A methionine on an exposed loop marks this site on a CHC2 zinc finger domain-containing protein from Leptospira, and the starting nanobody lays its CDR2 against it. All structures and outcomes here are computed, and none has been tested experimentally.

Target: MSNPPRPTLEELKRTVDLASLVRSYGVELKNHGKNLVGRCPFHEDKTPSFVVTPTKNLWHCMGACQTGGSAIDFVMKKEGVRIREAI

Starting nanobody: QVQLVESGGGLVQPRGSLRLSCAASGFTSSILVMSWYRQAPGKEREMVSTILSDGDLTNYSDSVKGRFTISRDNAKNTVYLHMNSLKPEDTAVYYCNANLGYSRPWGQGTQVTVSS

Predicted structure:
């Protein structure tokens, strides 16, 4: 039986504060209006381009990656799972 | 579903200007980010510009910085790409993209041709 990480994937989807999760991976986030902004953890860039939108609990890289998603998408990308194959 | 329709492409002389539009319809409240990409013949599709759904932050590729401006009209769910100082190198099909987290729908593209 192929279980996702117990029960963290389902709970990540529903209950995890994304900003806290992102910070737990070592990403510094600073306030920028309604958003939190930092350096993208998935590519090297000199300009902060990683955005967390707390009201939607979603993230997006505005730099080289140009990808985004939920807490599950963030964890899958940090753990090396390709976005296209996450489903 | 979100649907994206680009418009505003055409033939333009060097140093000319164009404004592209990307109208979004459907479940647009779930859009996080809207972007413009372009693909010239024989090249890979490349990012041109990106705008947060709230209009707070924008980003540009180095090749267009200072010449192109992305903007958004929240009421119309439409994103614009204002292209100035156009060069033959800007000739490409320009695609609009929306990021919803769970999917990334694309428009069909609009051709921009800058004559030499």
């Amino acid at each position: 039986m192929s279980n996702p990480p117990r029960p963290t994937l389902e709970e990540l989807k529903r209950t995890v504060d994304l900003a806290s999760l992102v910070r737990s991976y070592g990403v510094e986030l600073k306030n920028h209006g309604k958003n939190l902004v930092g350096r993208c953890p998935f590519h090297e860039d000199k300009t902060p381009s990683f955005v967390v939108t707390p009201t939607k609990n979603l993230w997006h890289c505005m730099g080289a990656c140009q990808t985004g998603g939920s807490a599950i998408d963030f964890v899958m990308k940090k753990e090396g799972v390709r976005i296209r194959e996450a489903i | 579903q979100v649907q994206l329709v680009e418009s505003g492409g055409g033939l333009v002389q060097p140093r000319g200007s164009l404004r592209l539009s990307c109208a979004a319809s459907g479940f647009t409240s779930s859009i996080l980010v809207m972007s413009w990409y372009r693909q010239a013949p024989g090249k890979e599709r490349e990012m041109v510009s990106t705008i947060l759904s709230d209009g707070d932050l924008t980003n540009y590729s180095d090749s267009v910085k200072g010449r192109f401006t992305i903007s958004r009209d929240n009421a119309k769910n439409t994103v614009y790409l204002h292209m100035n100082s156009l060069k033959p190198e800007d000739t490409a099909v320009y695609y609009c993209n929306a990021n919803l987290g769970y999917s990334r729908p694309w428009g069909q593209g609009t051709q921009v041709t800058v004559s030499s």

Numbering runs sequentially along each chain, without an antibody scheme. Mutations are always in the binder, and each step is compared with the reference, the best design so far.

## Step 1: positions 29 and 50

Ser29 to Glu with Thr50 to His is predicted to bind worse, and the nanobody finds no reliable placement. Ser29 only grazes target Lys56, whereas Thr50 rests against target Met62 and hydrogen bonds to target Gln66. An imidazole may be too bulky there, though the glutamate could also be responsible.

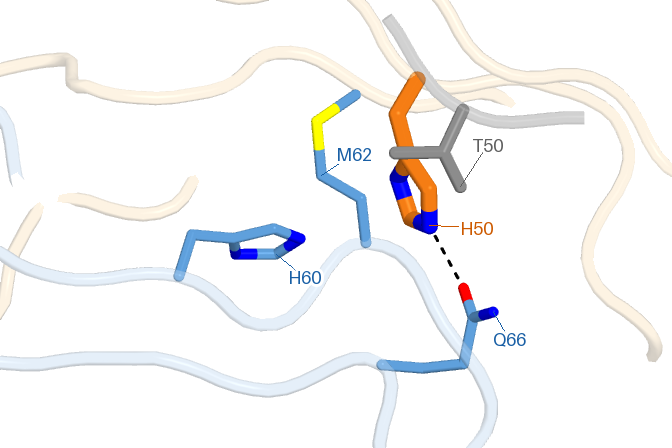
Thr50 to His near target His60, Met62 and Gln66, with the old side chain gray, the new one orange and target residues blue. Dashes in these pictures mark polar contacts in a single prediction; the text counts only contacts that most of the models share.

## Step 2: positions 56 and 101

Asp56 to Asn with Gly101 to Tyr is predicted to be neutral. The tyrosine reaches target Leu58, Gly69, Ser70 and Asp73, hydrogen bonding to the serine. The asparagine, however, drops the aspartate's hydrogen bond to target Asn35, so gains and losses may cancel.

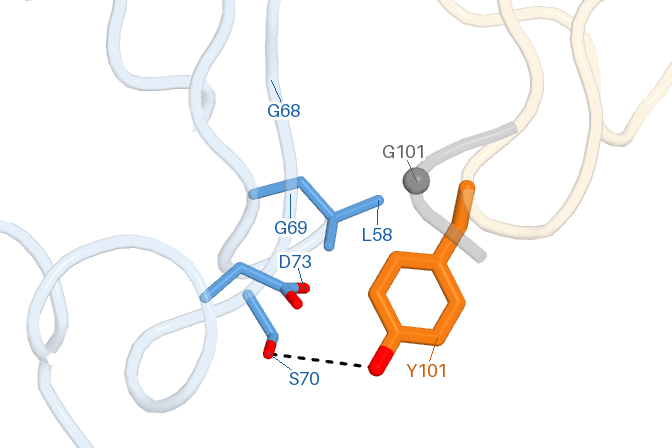
Gly101 to Tyr beside target Leu58, Gly69, Ser70 and Asp73.

## Step 3: positions 31 and 35

With Ile31 to Val and Ser35 to Pro, predicted binding is essentially unchanged. Residue 31 hydrogen bonds to target Lys56 through its backbone, which valine does equally well. Proline, like serine, only brushes target Gln66.

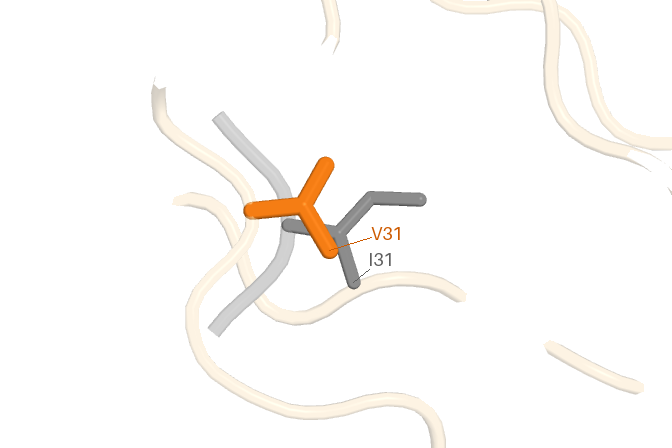
Ile31 to Val, with no target residue near enough to be drawn.

## Step 4: positions 58 and 101

Thr58 to Gly with Gly101 to Ala is predicted to destabilize the complex, and no dependable binding mode emerges. Both original residues lie at the fringe of the interface, so contacts explain little. Since position 101 has already accepted tyrosine, I suspect the glycine at 58, which could loosen the CDR2 strand.

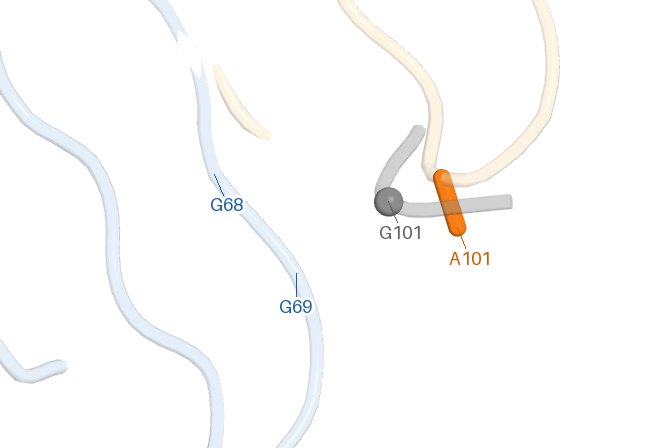
Gly101 to Ala next to target Gly68 and Gly69.

## Step 5: positions 52 and 53

Predicted binding is weaker with Leu52 to Arg and Ser53 to Tyr, and the arrangement becomes uncertain. Leu52 sits against target Asn35 and Val51, and Ser53 hydrogen bonds to target Lys56. Arginine would bring charge to a partly nonpolar patch, and tyrosine would push its hydroxyl much farther out.

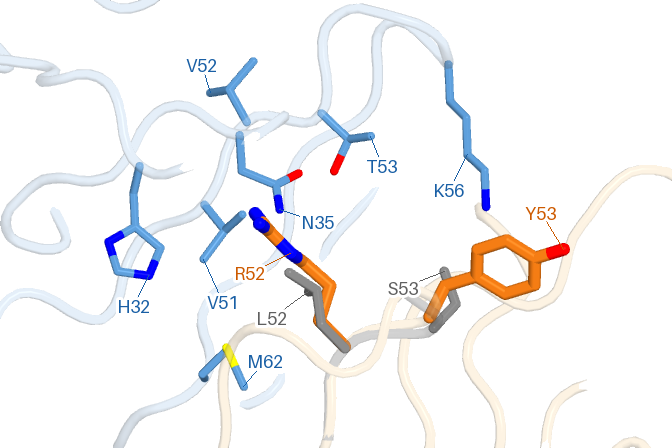
Leu52 to Arg and Ser53 to Tyr, overlaid on the reference pose, near target Asn35, Val51, Thr53 and Lys56.

## Step 6: positions 101 and 104

Gly101 to Val with Arg104 to Val is predicted to bind better, and both enter the reference. Val101 adds nonpolar contact with target Leu58 and Gly69, while Val104 gives up the arginine's marginal contact with target Thr67 and Gly68. Binder Tyr102 gains a hydrogen bond to target Asp73, and binder Asn99 loses one to target His60. The new packing is a plausible cause, but neither mutation is tested alone.

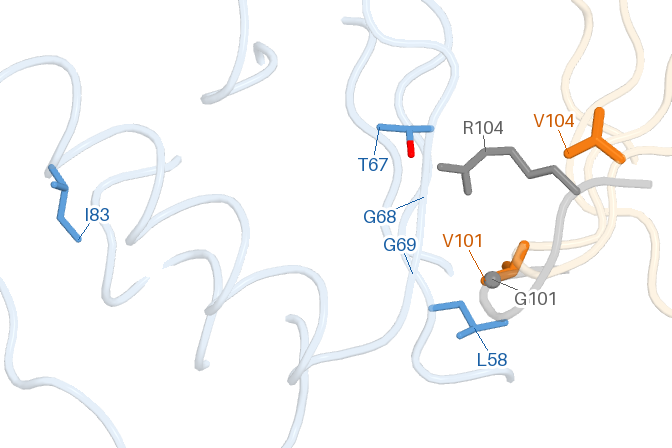
Gly101 to Val and Arg104 to Val near target Leu58, Thr67, Gly68 and Gly69.

## Step 7: positions 31 and 52

Ile31 to Thr with Leu52 to Tyr is predicted to be deleterious, leaving no convincing complex. Ile31 now hardly meets the target, while Leu52 nestles against target Val51 and Met62. An aromatic ring may simply not fit that space.

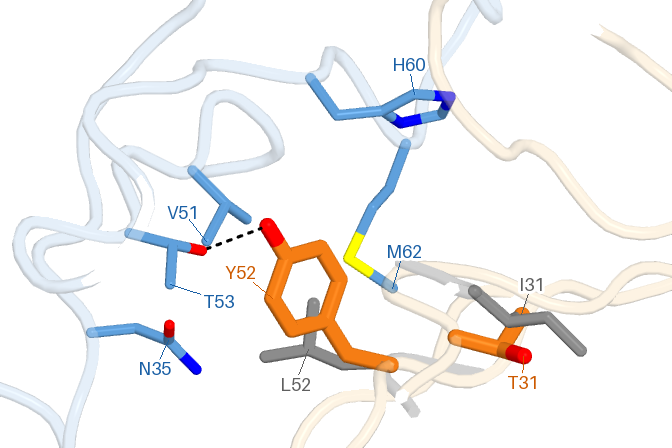
Leu52 to Tyr and Ile31 to Thr, shown with target Asn35, Val51, His60 and Met62.

## Step 8: positions 31 and 57

Ile31 to Val with Leu57 to Ile is predicted to bind about as well as the reference. Val31 restores the backbone hydrogen bond to target Lys56. Ile57 keeps the leucine's contacts with target Val51 and Met62 and extends to target His32 and Asn35. More contact evidently need not improve the prediction.

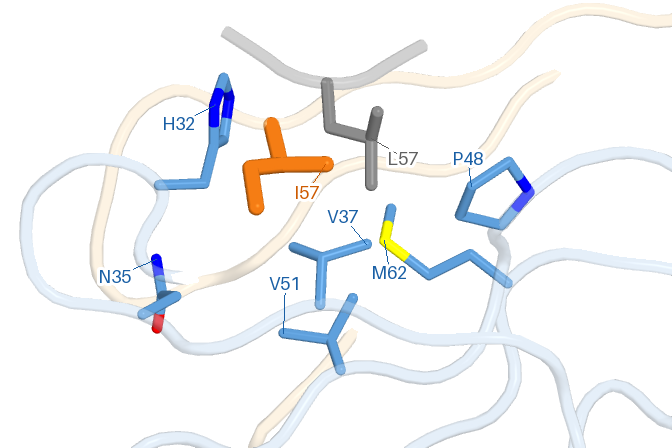
Leu57 to Ile among target His32, Asn35, Val51 and Met62.

## Step 9: positions 35 and 52

Ser35 to Tyr with Leu52 to Trp is predicted to bind far worse, with no settled orientation. Ser35 lies just within reach of target Gln66, and Leu52 already meets target Val51 and Met62. Large rings at either position could hold the surfaces apart.

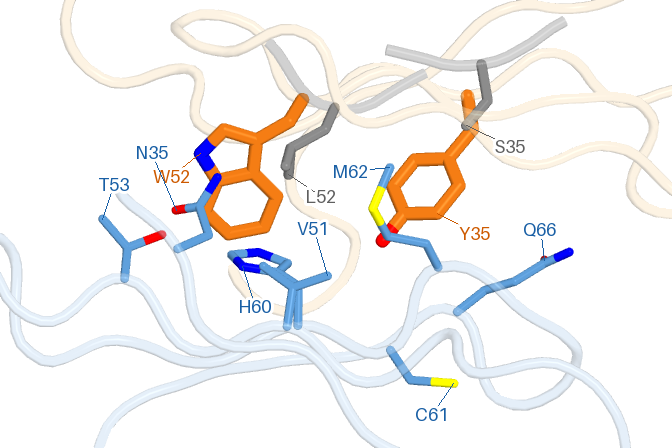
Leu52 to Trp and Ser35 to Tyr near target Val51, His60, Met62 and Gln66.

## Step 10: positions 33 and 57

Val33 to Thr with Leu57 to Ile leaves predicted binding much the same. Threonine has valine's branched shape and keeps its contact with target His60, suggesting that shape matters more than polarity here. Ile57 again spreads to target His32 and Asn35. The reference retains Val33 and Leu57.

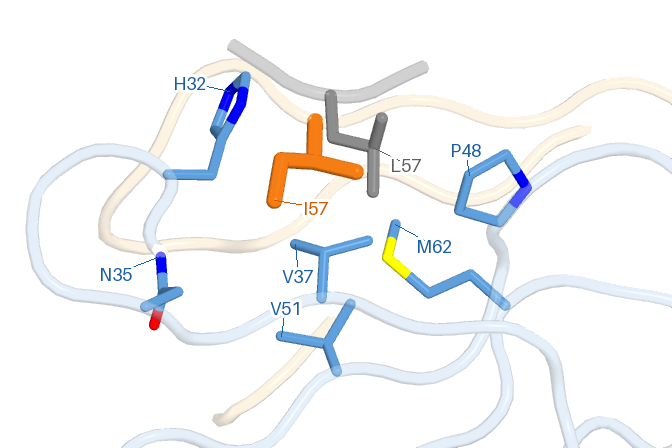
Leu57 to Ile with target His32, Asn35, Val37, Val51 and Met62.

## Step 11: positions 32 and 104

Leu32 to His with Val104 to Lys is predicted to stabilize the complex, and this becomes the reference. Where leucine touched only target Leu58, the histidine also lies against target Thr53, Lys56 and Trp59 and hydrogen bonds to that threonine. A flat, polar ring seems suited to this mixed surface. Lys104 reaches target Thr67 with a hydrogen bond that valine cannot make. Together they appear to outweigh lost hydrogen bonds from binder Thr50 to target Gln66 and binder Tyr102 to target Asp73.

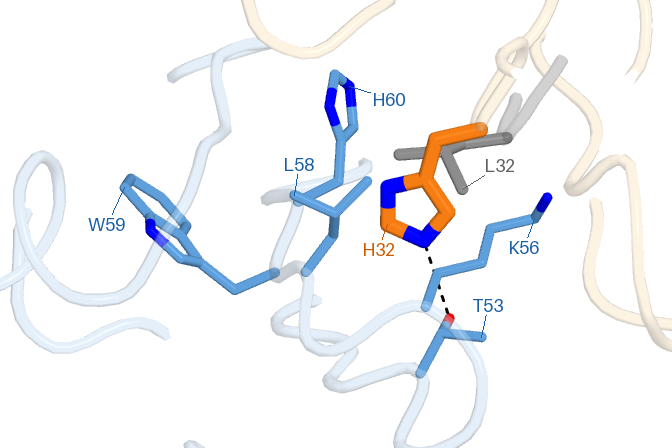
Leu32 to His beside target Thr53, Lys56, Leu58 and Trp59.

## Step 12: positions 52 and 103

Predicted binding is weaker for Leu52 to Val with Ser103 to Arg. The valine keeps target Met62 but loses target Val51, and binder Lys104 lets go of target Thr67. Neither serine nor arginine at 103 holds a stable contact, so any effect there is probably indirect.

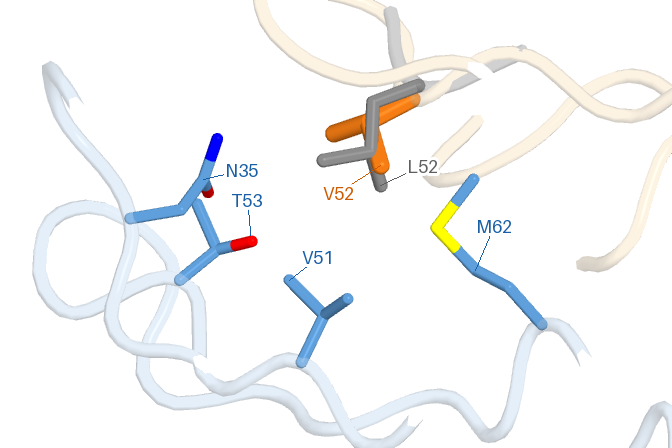
Leu52 to Val near target Asn35, Val51, Thr53 and Met62.

## Step 13: positions 33 and 58

Val33 to Ile with Thr58 to Asp is predicted to be strongly deleterious, and the docking becomes unreliable. An extra methyl at 33 could crowd target His60. Thr58 only skims target Met62, but this is another setback involving its replacement, so it may support the CDR2 strand.

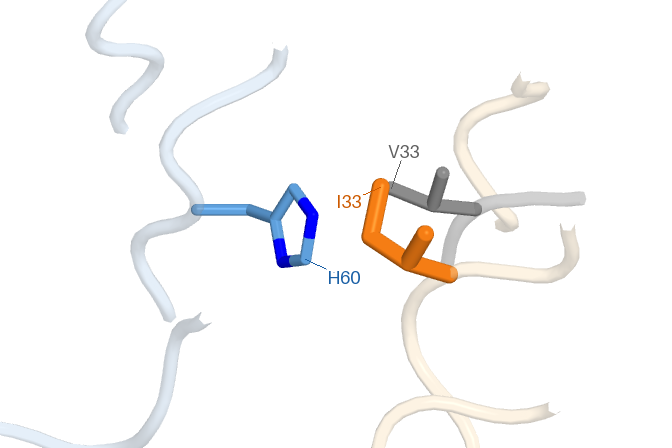
Val33 to Ile facing target His60.

## Step 14: positions 57 and 104

Leu57 to Arg with Lys104 to Asp is predicted to destabilize the complex greatly, and no trustworthy pose remains. Arginine puts a charge where leucine covers target His32, Val51 and Met62. Aspartate reverses the charge at 104 and is probably too short to reach target Thr67.

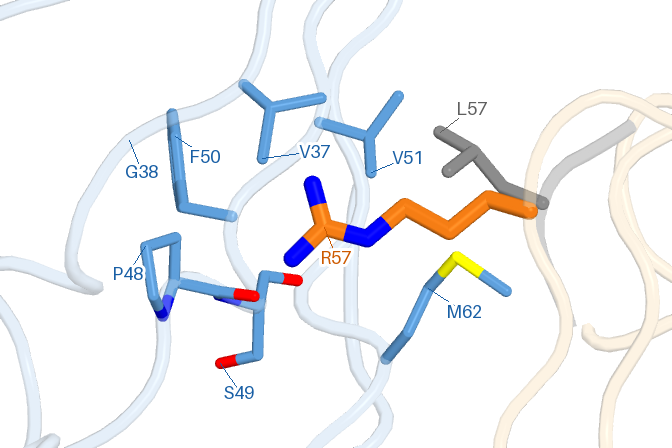
Leu57 to Arg, overlaid on the reference pose, near target Val37, Pro48, Val51 and Met62.

## Step 15: positions 52 and 104

Leu52 to Ala with Lys104 to Tyr is predicted to bind much worse. Alanine loses target Val51 and scarcely reaches target Met62, probably leaving a gap, and tyrosine forfeits the hydrogen bond to target Thr67. New hydrogen bonds from binder Asp54 to target Thr55 and binder Asn99 to target His60 do not compensate.

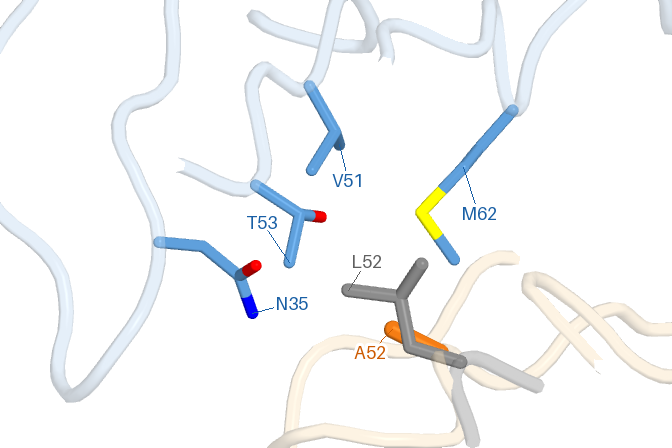
Leu52 to Ala with target Asn35, Val51, Thr53 and Met62.

## Step 16: positions 52 and 53

Leu52 to Val with Ser53 to Thr is predicted to be beneficial, and both are kept. This time the valine holds target Val51 and releases target Met62. Binder Thr53 lightly touches target Lys56, where serine had no lasting contact. Binder Asp54 settles against target Thr53 and hydrogen bonds to target Thr55, while hydrogen bonds from binder Ser29 and Lys104 disappear. The same valine fared worse in step 12, so its partner matters, perhaps by changing how CDR2 sits.

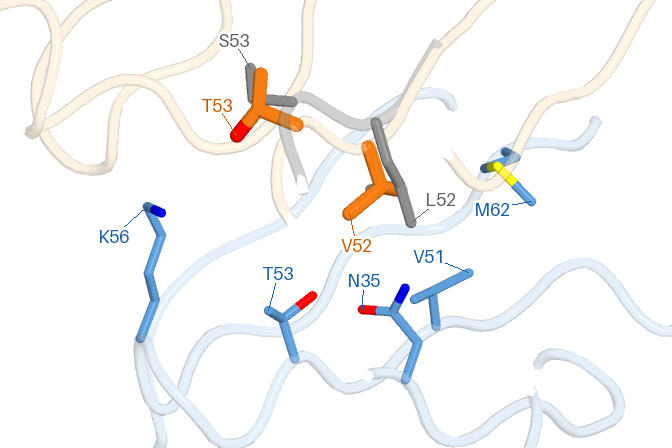
Leu52 to Val and Ser53 to Thr near target Asn35, Val51, Thr53, Lys56 and Met62.

## What this target wants

The best design comes from step 16 and differs from the start by Leu32 to His, Leu52 to Val, Ser53 to Thr, Gly101 to Val and Arg104 to Lys. It is predicted to bind far better than the start, with moderate confidence in the interface.

Final nanobody: QVQLVESGGGLVQPRGSLRLSCAASGFTSSIHVMSWYRQAPGKEREMVSTIVTDGDLTNYSDSVKGRFTISRDNAKNTVYLHMNSLKPEDTAVYYCNANLVYSKPWGQGTQVTVSS

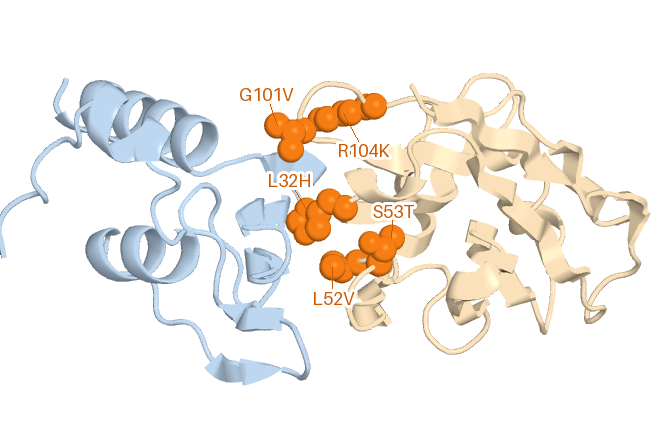
The final complex, with the target pale blue, the binder pale orange and side chains that differ from the start as orange spheres.

The predictions favor compact aliphatic side chains around target Val51 and Met62: leucine or isoleucine at binder 57, and leucine at 52, or valine when threonine follows it. Binder Thr50 and Asn59 complete the cover of the methionine. Binder Asp54 supplies a polar rim, with a hydrogen bond to target Thr55 and a salt bridge to target Lys56.

Around target Leu58 they favor histidine at binder 32 and valine at 101. Target His60 takes valine or threonine at binder 33 alongside Asn99, while framework Tyr37 and Met47 meet target Gln66. Lysine at 104 belongs to the best design, although its hydrogen bond does not persist.

They disfavor aromatic residues or alanine at 52, arginine at 52 or 57, extra bulk at 33 or 50, aspartate or tyrosine at 104, and replacing Thr58. Because every mutation comes with a partner, these cautions remain inferences from pairs.